# Side-chain replacements in an antibody Fv designed against a tetratricopeptide repeat protein

Target, a tetratricopeptide repeat protein: MNFTSFQQSISSSAPPSEASLYLQALWHDAKGDWDKAHVLIQDLPDQNAAWIHAYLHRKEGDNWNADYWYRRAGKKRPQQTLEEEWQSIASALLEEE

Starting Fv (heavy chain, HC; light chain, LC; each numbered sequentially as shown): VH: QVQLQESGPGLVKPSETLSLTCTVSGFSISDYFLHWVRQAPGKGLEWLGVIAPDGATKYNTPFTSRLTISVDTSKNQFSLKLSSVTAADTAVYYCARHEGLGSLHWGQGTLVTVSS VL: EIVLTQSPDFQSVTPKEKVTITCRASQSARSRVHWYQQKPDQSPKLLIKHATTLESGIPSRFSGSGSGTDFTLTINSLEAEDAATYYCQQSLNAPFTFGQGTKLEIK

Structure prediction before any mutation:
């Protein structure tokens, strides 16, 4: 699955059946379900989960909390727009597959 | 069972440093944001600050020059130090664990009186 | 800083009546508002988290509603044991802030 097909899947009623929990979190976020996105990744211990976690808290305006998760992901809070960051995370996750 | 318990001197003299320890059980302090909150007798709740799992701190603005929050992971404890205290710092002090989206799981509370 | 203002400051109520307590945020707290009950000489007890979610073990007569700037705690059919001080708290931004409290007494 490439980025274009993943992005197009946002118009569907469910995430792609082969999407990882990380991609499912981004999918639900794009559908406007912030709570579902957060639940899917909140207990995952790795840097990709931390990056999505940071993005979600930045999106809601909780910047100090977001900055902790960026540090855990080995990153800094970006100057990108939220949409640009969403695309960066999704692209990075899909390249690892 | 998750529990938090404050301990320290109940009486502190003016101009000295108030020092409290929160001992926790049922969880590791290295996994949670941890808070200090206080309540002056007959008054409302006042948030003092938070420490992140990696040791980063954020303090409420009035306390930035006097407050230190720190952790001791080997003892599963975290602490508060408030320097240069006055009678206005007399309060019940609570430690708390950050739950989910920022509700708090409270300790028992300990009264600290600042008096000569 | 998000300032939370509760209303009323105090209310004397008759058992079995409906009680409504409001919390207004100075700017949007989204749904990151929580409600606590505090009885004399006790720690605050969580009732409602994330604006609307009833905490486990809390009686169903308690409910929460609202988002953005306006939040409400409702006690349907007040019990004598509900006499206490109630606080709202926001967790959207540090510093975390609390409403000034609402004291409920039984008539």
């Amino acid at each position: 699955m490439n980025f274009t097909s993943f992005q197009q899947s946002i118009s569907s009623s469910a995430p792609p059946s082969e999407a990882s929990l990380y991609l499912q979190a981004l999918w639900h976020d794009a559908k406007g379900d912030w709570d579902k996105a957060h639940v899917l990744i909140q207990d995952l211990p790795d840097q990709n989960a931390a990056w999505i976690h940071a993005y979600l808290h930045r999106k809601e305006g909780d910047n100090w909390n977001a900055d902790y998760w960026y540090r855990r992901a080995g990153k800094k809070r970006p100057q990108q727009t939220l949409e640009e960051e969403w695309q960066s995370i999704a692209s990075a996750l899909l390249e690892e597959e | 069972q998750v529990q938090l318990q404050e301990s320290g001197p109940g009486l502190v003299k003016p101009s000295e440093t108030l020092s409290l320890t929160c001992t926790v059980s049922g969880f590791s302090i290295s996994d949670y944001f941890l808070h200090w909150v206080r309540q002056a007798p007959g008054k409302g709740l006042e948030w003092l600050g938070v420490i992140a799992p990696d040791g980063a701190t954020k303090y409420n603005t009035p306390f930035t020059s006097r407050l230190t929050i720190s952790v001791d992971t080997s003892k599963n404890q975290f602490s508060l130090k408030l320097s240069s205290v006055t009678a206005a710092d007399t309060a019940v002090y609570y430690c708390a664990r950050h739950e989910g989206l920022g509700s708090l799981h409270w300790g028992q509370g300990t009264l600290v009186t600042v008096s000569s | 800083e998000i300032v939370l203002t509760q209303s009323p400051d105090f209310q004397s109520v008759t058992p079995k009546e409906k009680v409504t307590i409001t919390c207004r945020a100075s700017q949007s707290a989204r749904s990151r508002v929580h409600w606590y009950q505090q009885k004399p000489d006790q720690s605050p007890k969580l009732l409602i988290k994330h604006a609307t979610t009833l905490e486990s073990g809390i009686p169903s007569r308690f409910s929460g509603s609202g988002s953005g700037t306006d939040f409400t705690l409702t006690i349907n059919s007040l019990e004598a044991e509900d006499a206490a001080t109630y606080y709202c708290q926001q967790s959207l931004n540090a510093p975390f802030t609390f409403g000034q409290g609402t004291k409920l007494e039984i008539k």

All structures and outcomes were computed, so each verdict reflects a predicted interface and not a measured affinity.

## Variant 1

With HC p.Thr57Gln + LC p.His50Tyr, predicted affinity was lower than for the starting Fv, which remained the parent sequence. LC His50 in CDR-L2 had rested against target Asp35, whereas tyrosine found no stable partner. HC position 57 in CDR-H2 only grazed target Trp64 with either side chain. Loss of the Asp35 contact was a plausible cause, although the replacements were not tested separately.

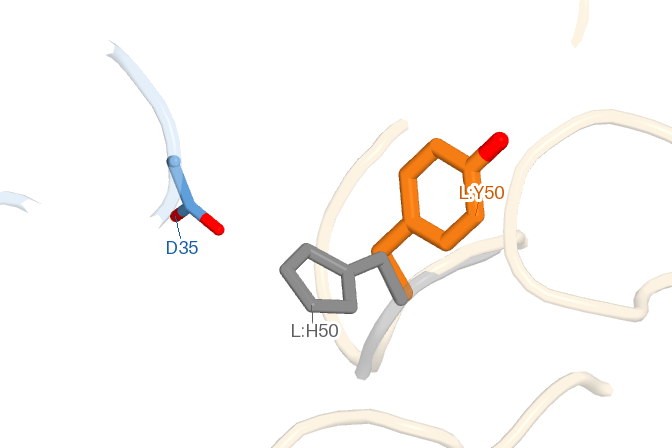
LC p.His50Tyr beside target Asp35, with the old side chain in gray, the new one in orange and the target in blue. In every panel, a dashed line is a polar contact in that particular model; the text goes by what most predictions agree on, which may be fewer bonds.

## Variant 2

HC p.Val50Trp + HC p.Pro53Tyr was computed to be strongly unfavorable and was discarded. In the parent sequence, these CDR-H2 residues lay against target Trp64 and Tyr68, respectively. The variant could not be placed reliably on the target. Large aromatic rings may have crowded a surface suited to compact side chains, and removing proline may have altered the loop.

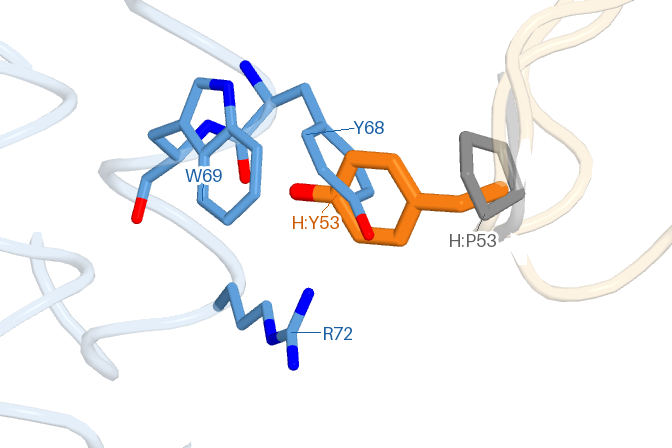
HC p.Pro53Tyr, overlaid on the parent pose, with target Tyr68, Trp69 and Arg72.

## Variant 3

Predicted affinity fell sharply with HC p.Asp54Leu, and the parent sequence was kept. HC Asp54 in CDR-H2 had contacted target Tyr68 and formed a salt bridge with target Arg71; with leucine, no dependable binding mode emerged. Because leucine is branched like aspartate but uncharged, the result suggested a need for the carboxylate.

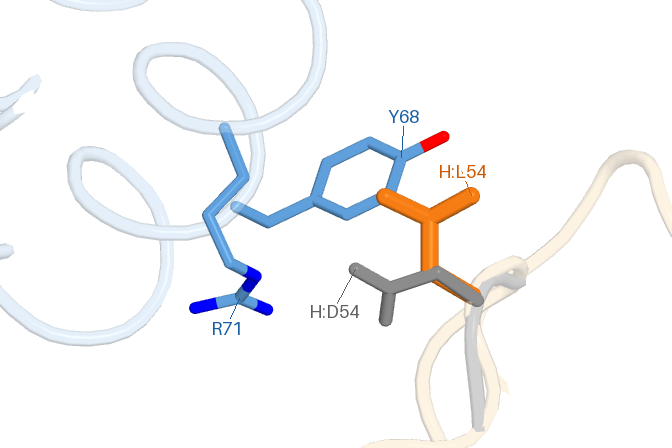
HC p.Asp54Leu, superimposed on the parent pose, with target Tyr68 and Arg71.

## Variant 4

The modelled interface improved with LC p.Ala94Leu, which entered the parent sequence. Alanine at this CDR-L3 position had made no persistent target contact, while leucine reached target Trp64. The longer aliphatic side chain probably buried more of an indole ring already contacted by HC Phe33, Val50, Ala52 and Lys58.

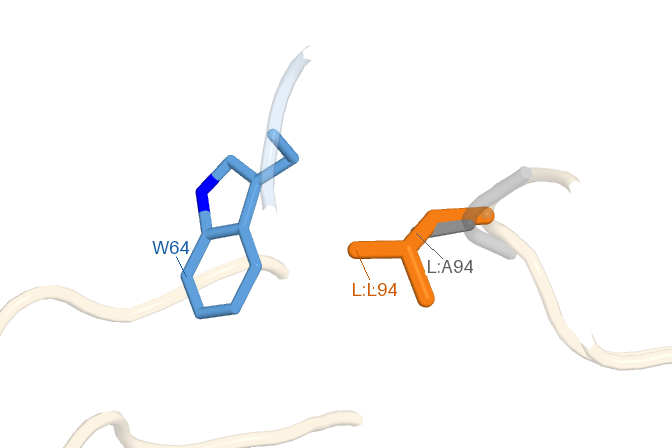
LC p.Ala94Leu with target Trp64.

## Variant 5

The variant carrying HC p.Phe33Met + LC p.Ser91Trp was predicted to bind much worse and was dropped. HC Met33 in CDR-H1 still met target Trp64, Asn65 and Tyr68, and LC position 91 in CDR-L3 exchanged a marginal contact with target Asp62 for one with Glu60. The Fv shifted, however, separating LC Arg30 and Arg32 from target Glu60, and HC Leu101 from target His38.

Target Arg72 gained a salt bridge with HC Asp31 and a backbone hydrogen bond from HC Ser30, but HC Asp31 also approached the like charge of target Asp43. The new contacts apparently did not make up for the old ones.

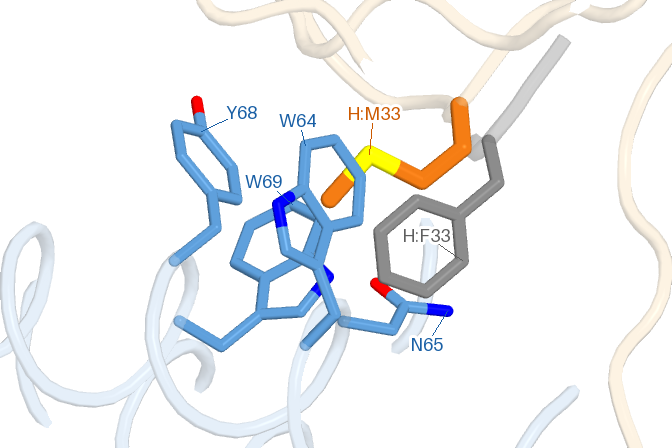
HC p.Phe33Met, with the parent binder overlaid on the new pose, near target Trp64, Asn65, Tyr68 and Trp69.

## Variant 6

LC p.Leu92Ile was computed to be unfavorable and was not retained. Both isomers lay against target Glu60 from CDR-L3, so the contacts did not explain the difference. Branching closer to the backbone may have suited the loop less well.

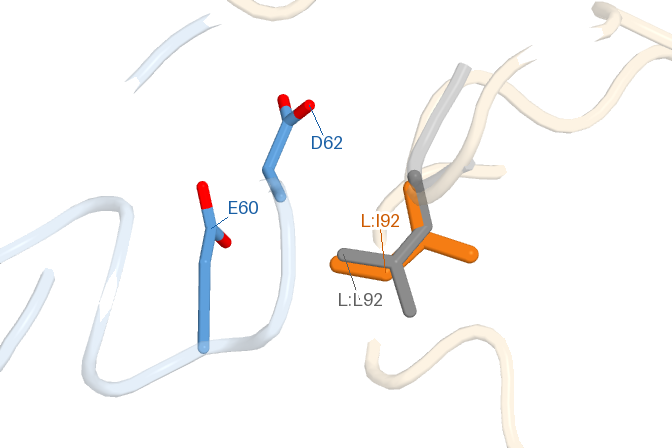
LC p.Leu92Ile with target Glu60 and Asp62.

## Variant 7

With HC p.Gly100Asp + LC p.Arg30Val, predicted affinity rose, and both replacements were carried forward. HC Gly100 in CDR-H3 had lacked a stable partner, and aspartate came just within reach of target His38 and Gln42. In CDR-L1, LC Arg30 had leaned on target Glu60 and hydrogen-bonded to its backbone, whereas valine only brushed it. These contacts did not readily account for the gain, and neither replacement could be credited alone.

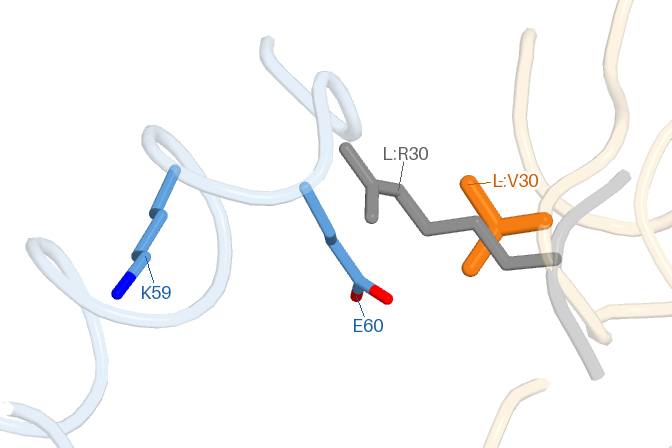
LC p.Arg30Val with target Lys59 and Glu60.

## Variant 8

For HC p.Asp54Val, predicted affinity was far lower, so aspartate stayed. The parent contact with target Tyr68 and salt bridge to target Arg71 gave way to a complex too uncertain to interpret. Valine, like leucine before it, could not pair with arginine, which strengthened the inference that this position needed a negative charge.

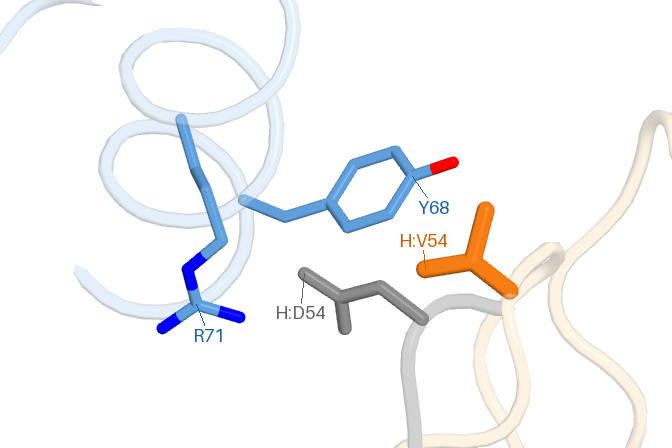
HC p.Asp54Val with target Tyr68 and Arg71.

## Variant 9

LC p.Phe96Trp left predicted affinity essentially unchanged and was not adopted. Neither aromatic residue at this CDR-L3 position engaged the target consistently. HC Phe33 lost its contact with target Asn65 at no evident cost, suggesting that this contact contributed little.

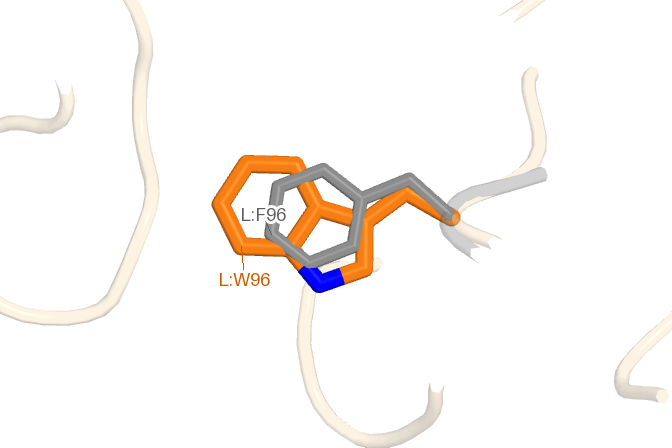
LC p.Phe96Trp, with no target residue near enough to be drawn.

## Variant 10

HC p.Ala56Val + HC p.His98Ser was computed to be favorable, and this variant became the parent sequence. In CDR-H2, HC Ala56 had only skimmed target Trp64 and Arg71, while valine settled against Arg71. HC position 98 in CDR-H3 had no lasting target contact before or after, but nearby HC Asp100 gained hydrogen bonds to target His38, His53 and His57.

The smaller serine may have let the loop seat its carboxylate among these histidines, whose rings can donate hydrogen bonds. Any such effect could not be separated from the added packing by valine.

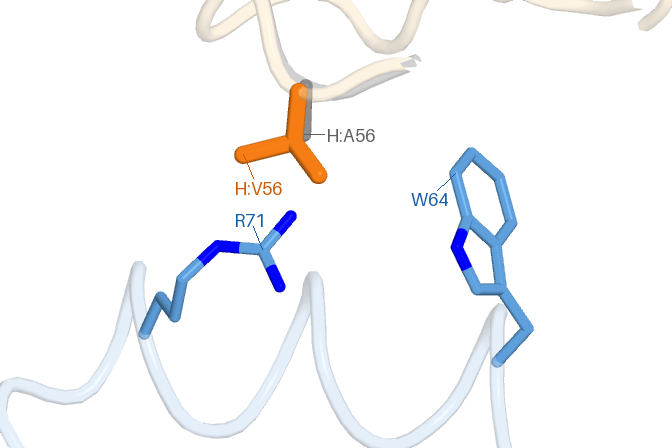
HC p.Ala56Val with target Trp64 and Arg71.

## Variant 11

After HC p.Ala52Phe, the modelled interface deteriorated markedly, and the replacement was rejected. Alanine in CDR-H2 had contacted target Trp64, and phenylalanine reached Tyr68 as well. However, HC Val50 lost target Trp64, and HC Asp100, although newly packed against target Trp69, lost its packing with target His57 and a hydrogen bond to target Asn65. The ring probably acted as a wedge in a closely fitted site.

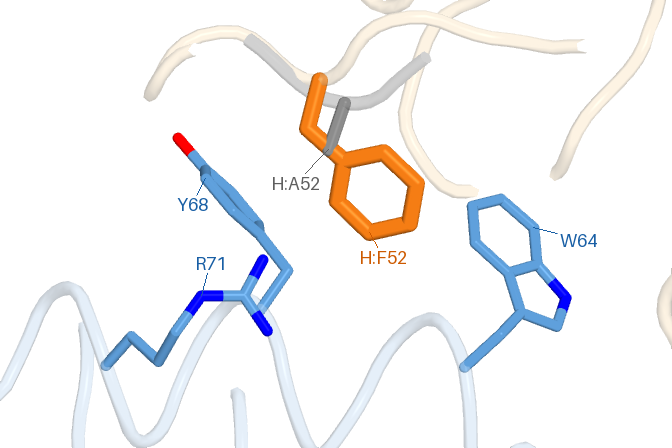
HC p.Ala52Phe with target Trp64, Tyr68 and Arg71.

## Variant 12

HC p.Leu101Lys was computed to be roughly neutral, and the parent sequence stood. Leucine in CDR-H3 had covered target Trp34 and His38. Lysine kept the Trp34 contact and traded His38 for a salt bridge with target Asp35, while HC Asp100 lost a hydrogen bond to target Asn65. The gains and losses appeared to cancel.

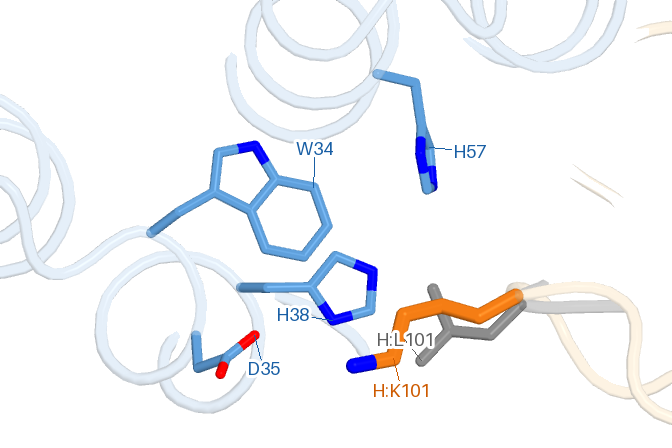
HC p.Leu101Lys with target Trp34, Asp35, His38 and His57.

## Variant 13

With HC p.Ala52Ile + LC p.Arg32Tyr, the Fv was predicted to bind far worse, and neither replacement was kept. HC Ala52 had sat against target Trp64, and LC Arg32 in CDR-L1 had formed salt bridges with target Glu60 and Asp62. No trustworthy arrangement was obtained for the variant. Added bulk beside Trp64, loss of the positive charge, or both could have been responsible.

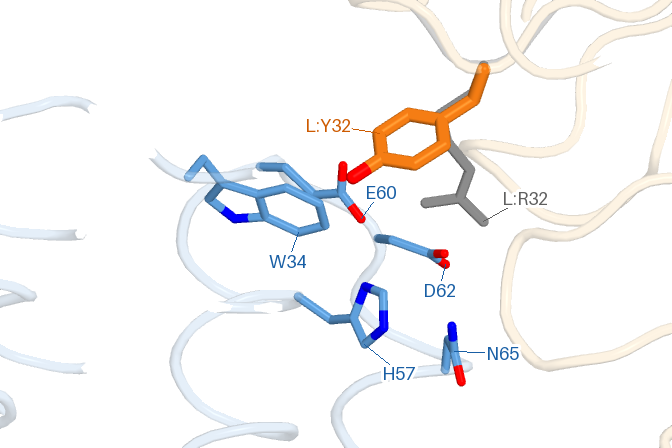
LC p.Arg32Tyr, overlaid on the parent pose, with target Trp34, His57, Glu60, Asp62 and Asn65.

## Variant 14

HC p.Leu101Tyr lowered predicted affinity and was set aside. Tyrosine contacted target Trp34 and His38, as leucine had. Its neighbor HC Asp100, however, lost both packing and hydrogen bonding with target His57, along with a hydrogen bond to target Asn65. Since the lysine variant had lost the Asn65 bond without a net penalty, disturbance at His57 was the likelier explanation.

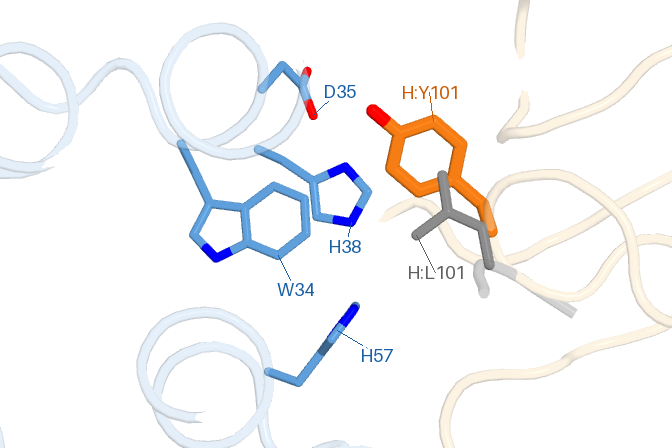
HC p.Leu101Tyr with target Trp34, Asp35, His38 and His57.

## Variant 15

For HC p.Ile29Val + LC p.Asn93Ser, predicted affinity was about the same, and the parent sequence was retained. HC position 29 in CDR-H1 made no sustained target contact in either form. In CDR-L3, the shorter serine gave up the hydrogen bond from LC Asn93 to the backbone of target Gly61, which therefore seemed dispensable.

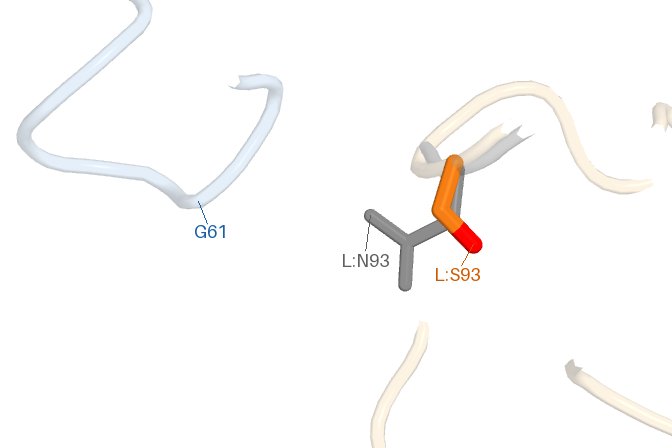
LC p.Asn93Ser with target Gly61.

## Variant 16

LC p.Arg32Thr + LC p.Leu94Asp caused a steep fall in predicted affinity and was discarded. Threonine barely reached target Glu60 and could not reproduce the salt bridges of arginine to Glu60 and Asp62. Aspartate made only glancing contact with target Trp64, where leucine had packed, and LC Asn93 lost its bond to target Gly61. Charge pairing and hydrophobic packing were removed together, so their separate costs were unknown.

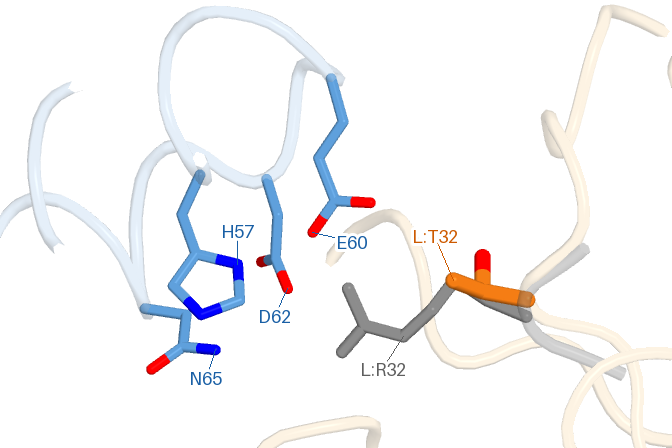
LC p.Arg32Thr with target His57, Glu60, Asp62 and Asn65.

## Variant 17

HC p.Ala52Val + HC p.Asp54Tyr was computed to be highly unfavorable and was not carried forward. Valine kept target Trp64 and added Tyr68, while tyrosine kept target Tyr68 but forfeited the salt bridge to Arg71. Also lost were the packing of HC Val56 against target Arg71, that of LC Leu92 against target Asp62, and a hydrogen bond from HC Asp100 to target Asn65. The result agreed with earlier variants that enlarged HC position 52 or neutralized HC position 54, without distinguishing the two effects.

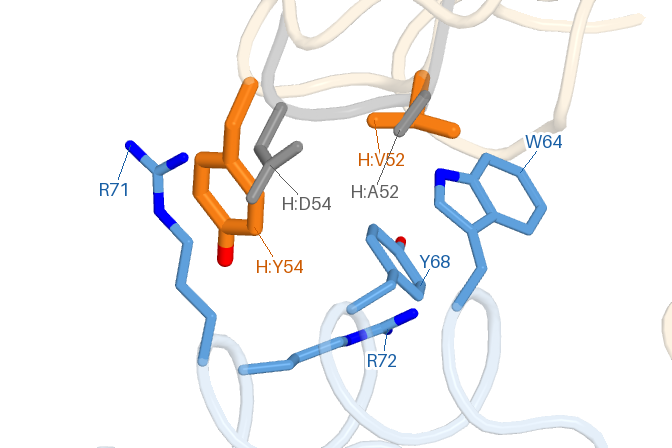
HC p.Ala52Val + HC p.Asp54Tyr with target Trp64, Tyr68, Arg71 and Arg72.

## Variant 18

With HC p.Asp100Tyr + LC p.Arg32Asn, the modelled interface deteriorated severely, and the parent sequence was kept. HC Asp100 had hydrogen-bonded to target His38, His53, His57, Asn65 and Trp69. Tyrosine retained bonds to His57, Asn65 and Trp69 and lay against Tyr68 and Trp69, but no longer engaged His38 or His53. LC Asn32 lacked the salt bridges to target Glu60 and Asp62 and merely skirted target His38 and Gln42.

The Fv also moved. HC Val50 left target Trp64, and HC Pro53 and Asp54 left target Tyr68. New contacts from HC Val56 and Thr57 to target Trp64, and from LC Ser28 to target Asp35, apparently did not compensate.

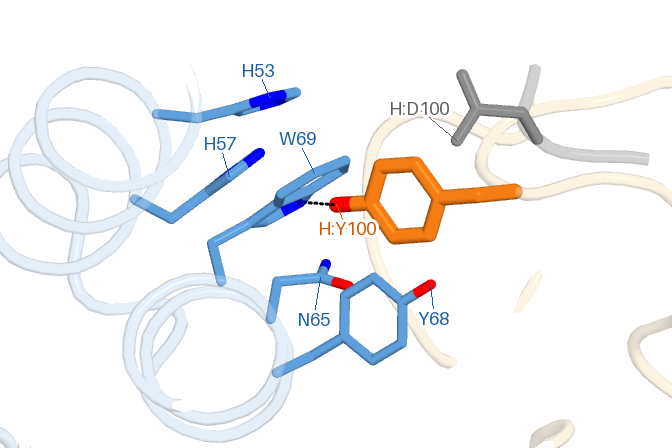
HC p.Asp100Tyr, with the parent binder overlaid on the new pose, near target His53, His57, Asn65, Tyr68 and Trp69.

## Final design and target preferences

The best design was variant 10, which was predicted to bind far better than the starting Fv. It carried HC p.Ala56Val + HC p.His98Ser + HC p.Gly100Asp + LC p.Arg30Val + LC p.Ala94Leu.

Final sequence: VH: QVQLQESGPGLVKPSETLSLTCTVSGFSISDYFLHWVRQAPGKGLEWLGVIAPDGVTKYNTPFTSRLTISVDTSKNQFSLKLSSVTAADTAVYYCARSEDLGSLHWGQGTLVTVSS VL: EIVLTQSPDFQSVTPKEKVTITCRASQSAVSRVHWYQQKPDQSPKLLIKHATTLESGIPSRFSGSGSGTDFTLTINSLEAEDAATYYCQQSLNLPFTFGQGTKLEIK

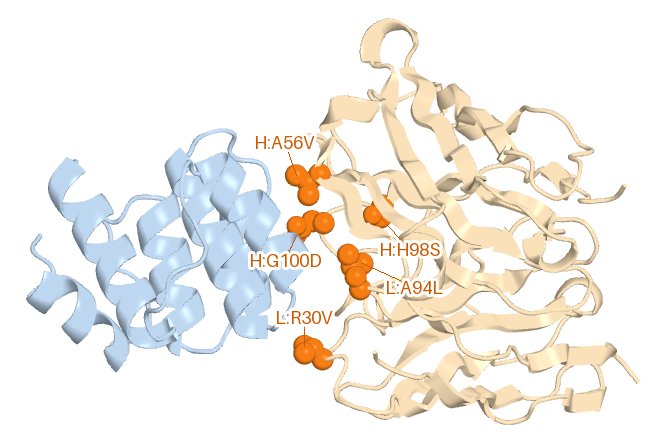
The whole final complex, with the target in pale blue, the binder in pale orange and side chains differing from the start as orange spheres.

The final interface was modelled with confidence. Around target Trp64 and Tyr68, the predictions favored a close, largely nonpolar fit from HC Phe33, the compact HC Val50, Ala52 and Pro53, and LC Leu94, with HC Lys58 alongside. Of the retained replacements, only LC p.Ala94Leu showed its benefit in isolation.

Elsewhere, they favored complementary polar groups: HC Asp54 paired with target Arg71, with HC Val56 packed beside it; LC Arg32 paired with target Glu60 and Asp62; and HC Asp100, accompanied by HC Ser98, among target His38, His53, His57, Asn65 and Trp69. Leucine was preferred to isoleucine at LC position 92, and either leucine or lysine suited HC position 101 against target Trp34.

The predictions argued against removing the charge at HC position 54, enlarging HC position 52, or placing tyrosine at HC position 101. On the evidence of paired replacements only, they also disfavored neutralizing LC Arg32 or HC Asp100 and putting large rings at HC positions 50 and 53. Overall, they favored added packing only where the surrounding salt bridges and hydrogen bonds could stay in place.